Side-chain swaps in a nanobody against a Chloroflexota DUF3795 protein

The nanobody covers a patchwork of helices and loops on its target, a DUF3795 domain-containing protein from Chloroflexota. This surface mixes aromatic and aliphatic side chains with a polar, acidic stretch. All structures and outcomes described here are computed predictions that have not been checked by experiment.

Target sequence: MDYVLDGYCGVYCGACPILLATKTGKLEEDQQCYGCKSEKPTGFCETCGIKACAINKEFEFCIQCNKLMACDLMLKFRSDTQYPYGQCVMKNMELIKEIGLPAWLEMQSKRWRCEKCGEPHSWYHETCSQCGQTVKDYKAEL

Starting nanobody: QVQLVESGGGLVQAGGSLRLSCAASGSTPFIFFMGWYRQAPGKQRELVAAINPFGQPKYADSVKGRFTLSRDNAKNTVYLQMNSLKPEDTAVYYCNVFSGENYWGQGTQVTVSS

In silico complex, binder last:
């Protein structure tokens, strides 16, 4: 099963807590996620309106939509205080447009690793789970 | 460290109701999944109901229409209202919270007598 690390909404799935936990092999099968665009996204993606809209319009990213700045779904996603990483997705998509997806994915894979030990960490980690070093969470990307 | 405290299990006659609750305490960062699994003797643990990151519940087919999952975010508590209980609902029910890691409750026994 291959991981796919970019999402339609500009999420980097490689630092998603769910995807990182999937790699440990310790999640229940129905909890696992190999990425939004993968063959096995989380089963809860059945109700994701952003994904459904992008697929229907045949977009790879929501930034291709000329109505993005007034999109209610994206506005709700980007303002959700329970899952604040959504605040980063516009900047992510602007950078993907500027440098291309392969270069962006390479940048992201390095950005979300502990600088001391190289262990991957999620958007929300403030300390490395392996060595305890302080890491930069999503707030540093704002 | 997240600790889960389950309550509300017990013995009930078929057709009856129970309400399970699960309170998460300790260091409770962003919660991505909350829900309930159950395990009957000799069977694998199975999903009963869970709330997704968008706040929408998902239910196993065997409990749809009978069970209702609700969440109180201010209290980090999830509730499972179980109505029209059947003997096949007999199991140990485990609260599950995913918040970077999976956390599991100790389990609460639900026994439905015919």
């Amino acid at each position: 099963m291959d991981y796919v690390l970019d999402g339609y909404c500009g999420v980097y799935c490689g630092a998603c807590p769910i995807l990182l936990a999937t790699k440990t092999g310790k999640l229940e099968e129905d909890q696992q996620c190999y990425g939004c665009k993968s063959e096995k996204p989380t089963g809860f993606c059945e109700t994701c309106g952003i994904k459904a809209c992008a697929i229907n319009k045949e977009f790879e990213f929501c930034i291709q939509c000329n109505k993005l700045m007034a999109c209610d779904l994206m506005l709700k996603f980007r303002s959700d205080t329970q899952y604040p990483y959504g605040q980063c997705v516009m900047k992510n998509m602007e950078l993907i447009k500027e440098i291309g997806l392969p270069a962006w994915l390479e940048m992201q894979s390095k950005r979300w690793r502990c600088e001391k030990c190289g262990e991957p960490h999620s958007w929300y980690h403030e300390t490395c789970s392996q060595c305890g070093q302080t890491v930069k969470d999503y707030k540093a990307e704002l | 460290q997240v600790q889960l405290v389950e309550s509300g299990g017990g013995l009930v006659q078929a057709g009856g109701s129970l309400r399970l609750s699960c309170a998460a305490s300790g260091s409770t960062p962003f919660i991505f999944f909350m829900g309930w699994y159950r395990q009957a003797p000799g069977k694998q643990r199975e999903l009963v109901a869970a709330i997704n990151p968008f706040g929408q519940p998902k239910y196993a087919d065997s409990v749809k229409g009978r069970f209702t999952l609700s969440r109180d975010n201010a209290k980090n508590t999830v509730y499972l209202q179980m109505n029209s209980l059947k003997p096949e609902d007999t199991a140990v029910y485990y609260c599950n919270v995913f918040s970077g890691e999976n956390y599991w409750g100790q389990g609460t026994q639900v026994t439905v007598s015919s």

Numbering is sequential along each chain and follows no antibody scheme. Initially, CDR1 lies against target P17, I18, Y83 and Y124, CDR2 reaches F44 and T47, and CDR3 meets A21, L27 and Q31. The framework faces target E28 and D30. Swaps always refer to the binder, and each step is compared with the current lead, at first the starting design.

Step 1. I31L is far inferior by the score and is dropped. In CDR1, I31 hydrogen-bonds through its backbone to target Y83, whereas the variant cannot be placed reliably. Leucine has the same backbone groups, so the contacts do not explain this; isoleucine's β-branching may help shape the loop.

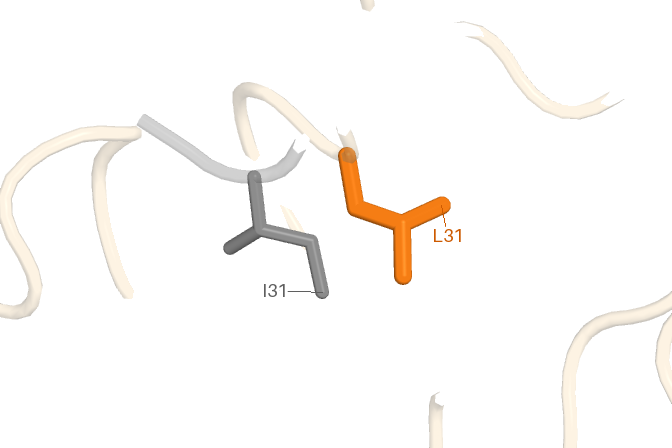
I31L, with no target residue near enough to draw; close-ups show old side chains in gray, new ones in orange and target residues in blue. These views use one predicted model apiece and draw its polar contacts as dashes; a bond that most other predictions lack is treated as absent in the text.

Step 2. F32L is level by the score and is not kept. The CDR1 phenylalanine rests against target P17, I18, Y83 and Y124, while the smaller leucine reaches only the first two. New contacts, including binder F54 with target Y83, may compensate.

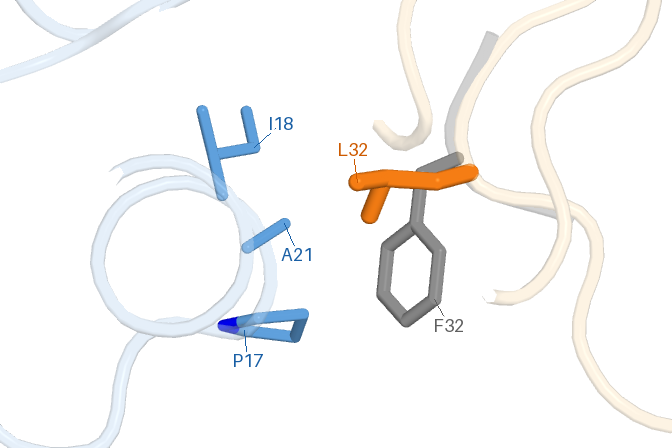
F32L beside target P17, I18 and A21, with the old binder overlaid on the new pose.

Step 3. By the score, F98I/G100S is inferior, and it is discarded. In CDR3, F98 covers target P17, I18, A21 and L27, and G100 grazes P17 and A21. The variant's placement is uncertain. Losing the broad ring or crowding the glycine site could each be responsible.

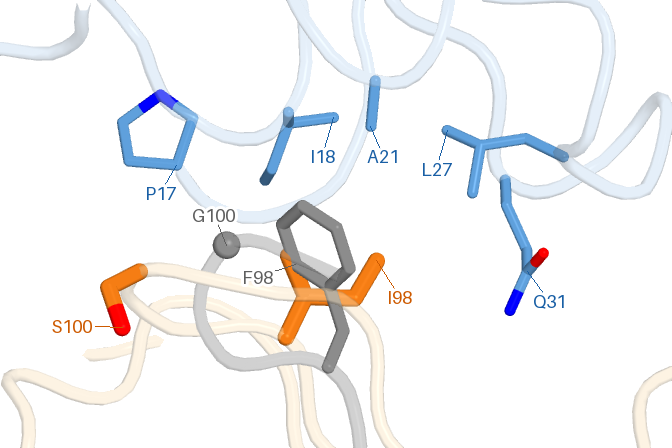
F98I/G100S with target P17, I18, A21, L27 and Q31.

Step 4. F33Y/A50V proves far inferior and is set aside. F33 in CDR1 sits against target I18, Q31 and F44, and A50 in CDR2 just brushes F44. No dependable pose emerges. Both swaps add bulk near F44, suggesting limited room, but their effects cannot be separated.

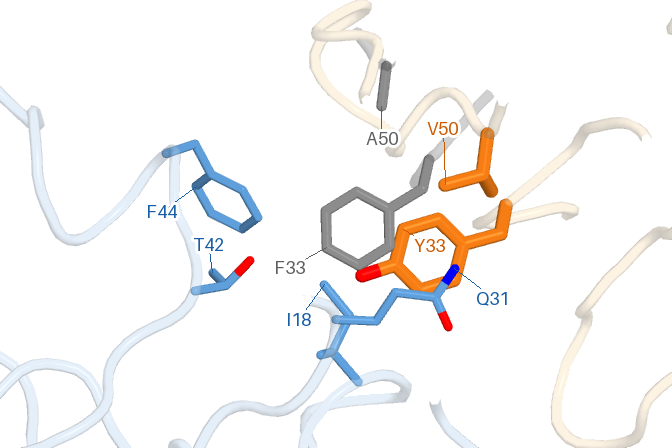
F33Y/A50V with target I18, Q31, T42 and F44.

Step 5. F30W also scores as far inferior, leaving the current lead unchanged. F30 in CDR1 nestles against target Q82, P84 and Y124. With tryptophan the complex is not modelled convincingly, perhaps because the double ring is too large for this site.

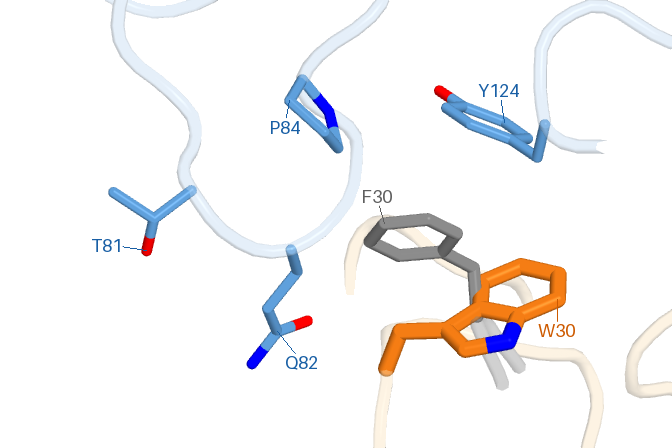
F30W overlaid on the earlier pose, with target T81, Q82, P84 and Y124.

Step 6. P53E is superior by the score and becomes the current lead. The CDR2 proline leans on target Y83, but glutamate only skims Q82 and Y83. Binder I31 loses its hydrogen bond, while Y37 gains one to target Q31 and K58 one to the backbone of target D30. The benefit may be indirect, with proline's removal letting the binder settle differently.

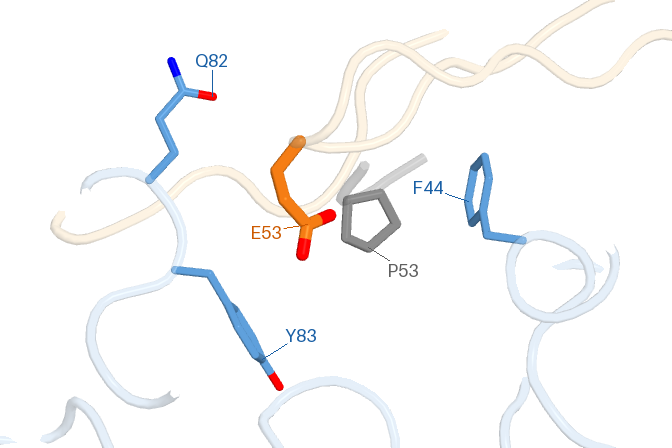
P53E with target F44, Q82 and Y83.

Step 7. Q56N/P57I is far superior, and both CDR2 swaps are carried forward. Q56 hydrogen-bonds to target T47, whereas the shorter asparagine lies against F44. Neither residue at 57 makes a lasting contact here. Binder A50 and E53 now pack against target F44 and Y83 respectively, and the I31 hydrogen bond returns. The loop seems better seated, though neither swap can be credited alone.

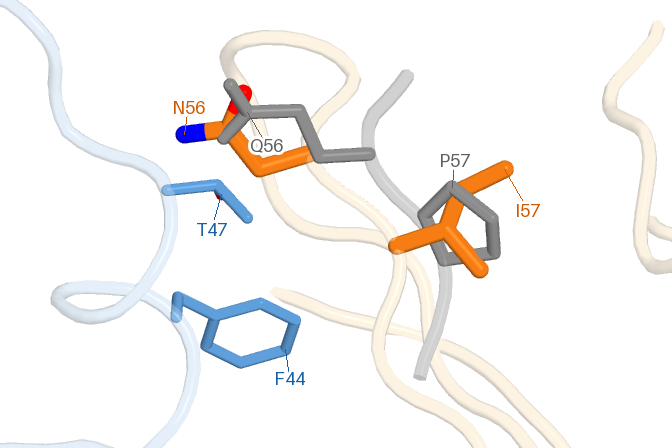
Q56N/P57I with target F44 and T47.

Step 8. F54L leaves the score essentially unchanged and is not adopted. Leucine preserves this CDR2 position's contact with target F77 and adds Y83, while binder F30, I31 and F32 lose their contacts with Y83. An aromatic ring appears unnecessary at 54.

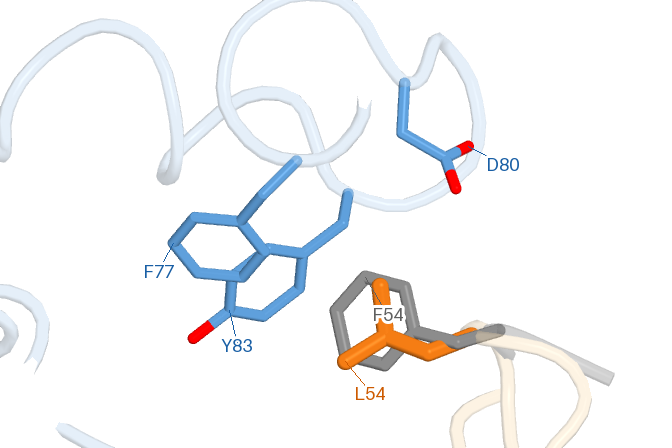
F54L with target F77, D80 and Y83.

Step 9. The pair F30S/F98I is far inferior by the score and is dropped. F30 rests on target Y83, P84 and Y124, and F98 on P17, I18, A21 and L27. Without both rings, no reliable placement is found. Reduced hydrophobic coverage is a plausible cause, but each swap's share is unknown.

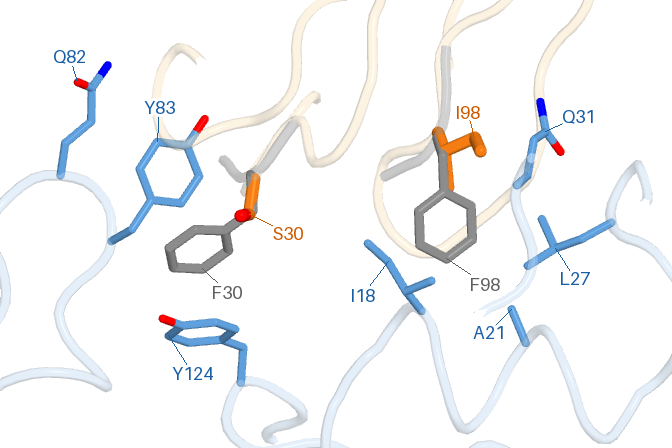
F30S/F98I overlaid on the earlier pose, with target residues including I18, L27, Y83 and Y124.

Step 10. N52E is far inferior as well, so asparagine stays. N52 in CDR2 packs against target F44, whereas glutamate touches G43 and hydrogen-bonds to the F44 backbone. Binder F33 loses target I18 and F44, and F30 loses Y83. The longer, charged side chain probably disturbs more packing than its hydrogen bond repays.

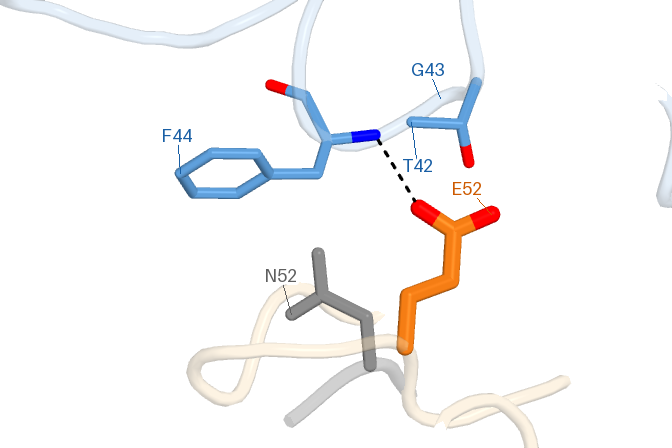
N52E with target T42, G43 and F44.

Step 11. With F54W the score is comparable, and the current lead stands. Tryptophan meets target F77 just as phenylalanine does, and binder N56 gains a hydrogen bond to target T47. Together with step 8, this suggests that position 54 accepts hydrophobic side chains of varied size.

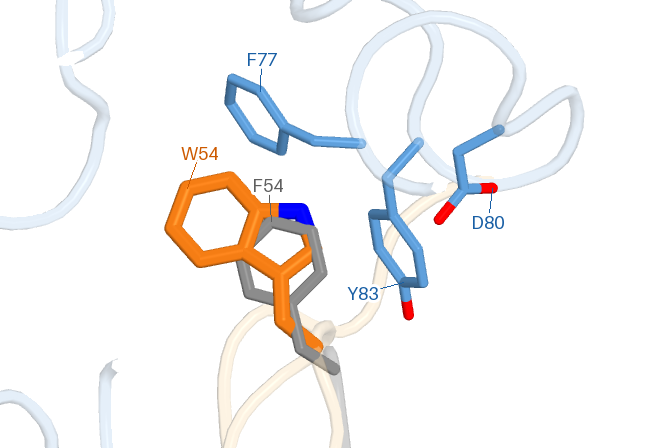
F54W with target F77, D80 and Y83.

Step 12. F33I scores as superior and is retained. Isoleucine keeps target I18 and Q31 but gives up F44. Binder L47 regains contact with target D30, F54 reaches W123, and the N73 backbone hydrogen-bonds to Q82, although Y37 loses Q31 and F32 loses Y83. A compact hydrophobic side chain may let the surrounding surfaces fit better.

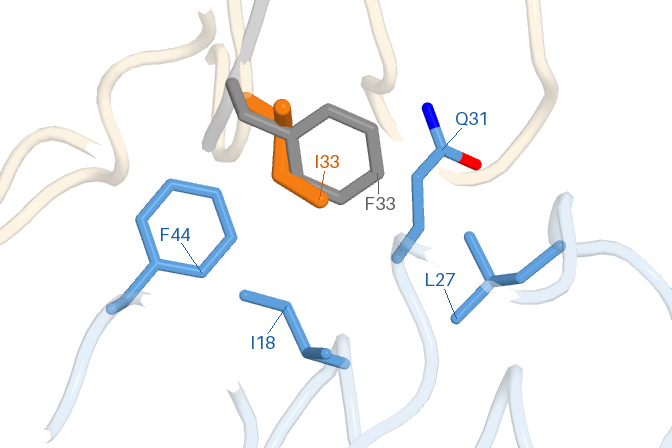
F33I with target I18, L27, Q31 and F44.

Step 13. I51T/N102A ties approximately with the current lead and is not kept. Either residue at 51, in CDR2, scarcely reaches target F44. In CDR3, alanine forfeits the hydrogen bonds from N102 to target Q31 and the K26 backbone. New ones, from binder Y37 to target Q31 and R71 to Y83, may offset that loss.

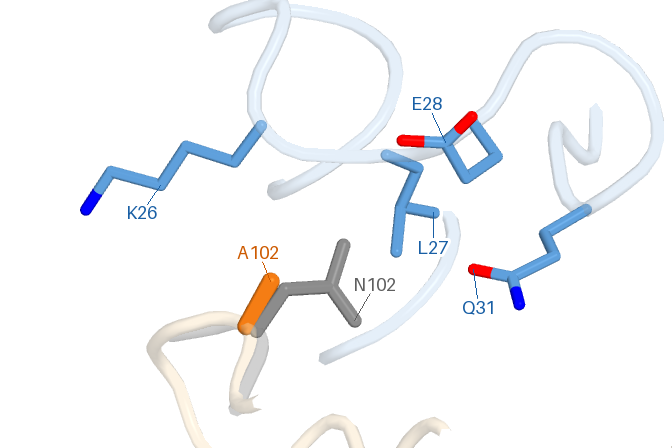
N102A with target K26, L27, E28 and Q31.

Step 14. P29R/N102Q is superior by the score and gives a new current lead. P29 in CDR1 has no stable contact, but arginine forms a salt bridge with target E126 and a hydrogen bond to the Y124 backbone, despite the nearby positive charge of K139. Glutamine preserves both hydrogen bonds at 102, and binder Y37 regains its bond to target Q31. Arginine's contacts are the most visible change, but neither swap is isolated.

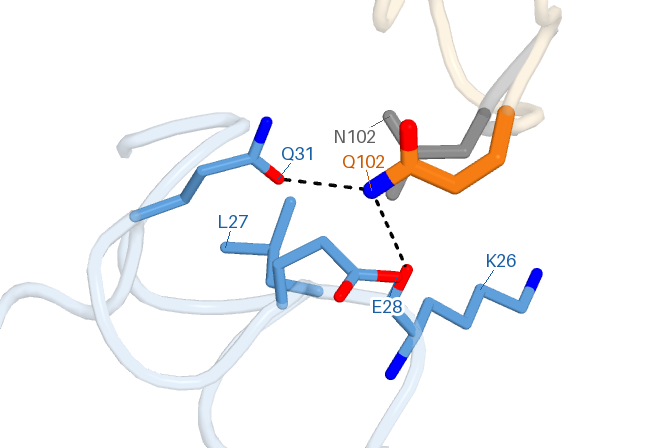
N102Q with target K26, L27, E28 and Q31.

Step 15. R29M/I51W makes no appreciable difference to the score and is not taken up. Methionine loses all of arginine's contacts, and tryptophan only grazes target F44 and Y83. Unless tryptophan compensates in some unseen way, the salt bridge contributes little, which cautions against crediting it for step 14.

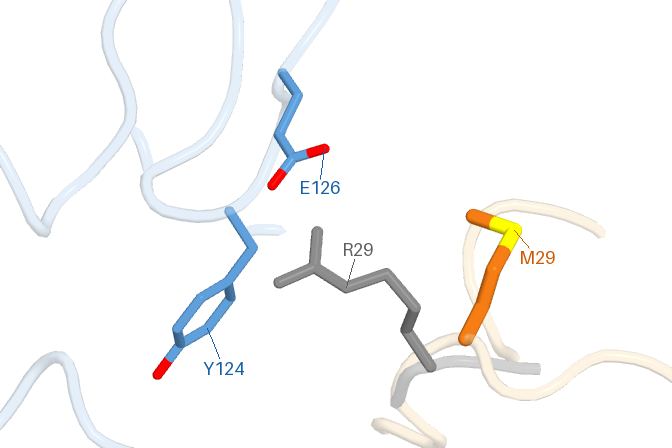
R29M with target Y124 and E126.

Step 16. By the score, I33R is far inferior, and isoleucine remains. Arginine hydrogen-bonds to the backbone of target Q31 and touches F44, but abandons I18. Binder F32 also loses I18, and framework Y37 and L47 lose packing against target E28 and D30 respectively. A long, charged side chain seems poorly suited to this partly hydrophobic site.

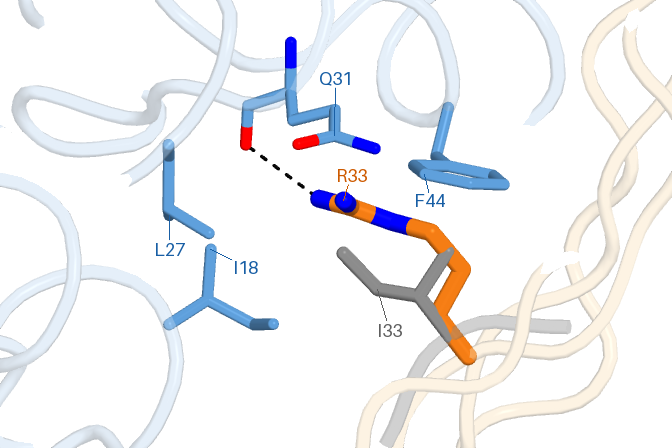
I33R with target I18, L27, Q31 and F44.

Step 17. F32L, applied to the current lead, is far inferior and is discarded. Phenylalanine spans target P17, I18 and Y124, whereas leucine holds only P17. Binder R29 loses its hydrogen bond to target Y124, and F30 loses Y83. The same swap is neutral in step 2, so the intervening changes apparently make the interface more dependent on this ring.

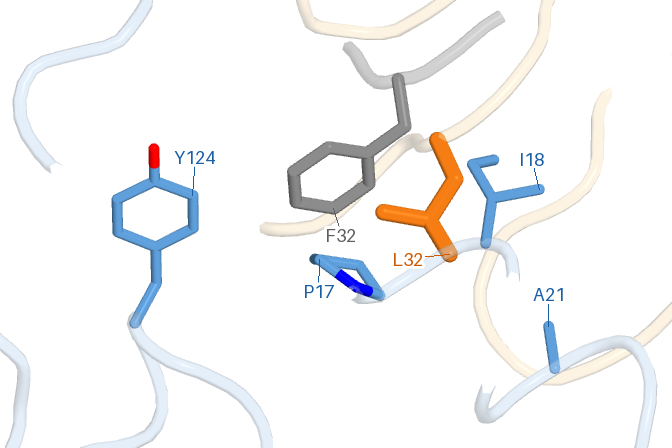
F32L with target P17, I18, A21 and Y124.

The best design is the lead from step 14, carrying P29R/F33I/P53E/Q56N/P57I/N102Q. It is far superior to the start by the score, and its interface is predicted with confidence.

Final nanobody: QVQLVESGGGLVQAGGSLRLSCAASGSTRFIFIMGWYRQAPGKQRELVAAINEFGNIKYADSVKGRFTLSRDNAKNTVYLQMNSLKPEDTAVYYCNVFSGEQYWGQGTQVTVSS

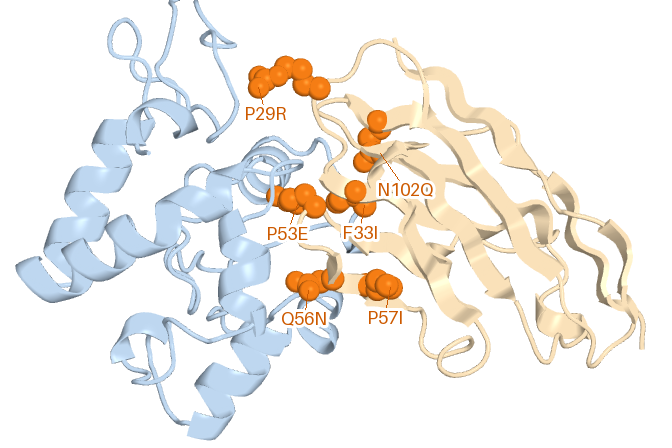
The final complex, with the target in pale blue, the binder in pale orange and side chains that differ from the start as orange spheres.

For this target, the predictions favor a closely fitted hydrophobic CDR1: phenylalanine at 30 against target Y83, P84 and Y124, isoleucine at 31, phenylalanine at 32 against P17, I18 and Y124, and compact isoleucine at 33 against I18 and Q31. Binder F98, over target A21 and L27, appears worth keeping, although it is never changed alone.

In CDR2, they favor the small side chains A50, N52 and N56 around target F44, with E53 and I57 replacing the prolines and a hydrophobic residue at 54 against target F77. On the polar side, binder R45 pairs with target E28, Y37 hydrogen-bonds to D30 and Q31, and N96 and Q102 also bond to Q31. Of these four binder positions only 102 is varied, and it appears tolerant, as do 29 and 51.

The predictions disfavor tryptophan at 30, leucine at 31 and, in the improved interface, leucine at 32. They also disfavor arginine at 33 and glutamate at 52, where a new hydrogen bond comes at the expense of neighboring packing.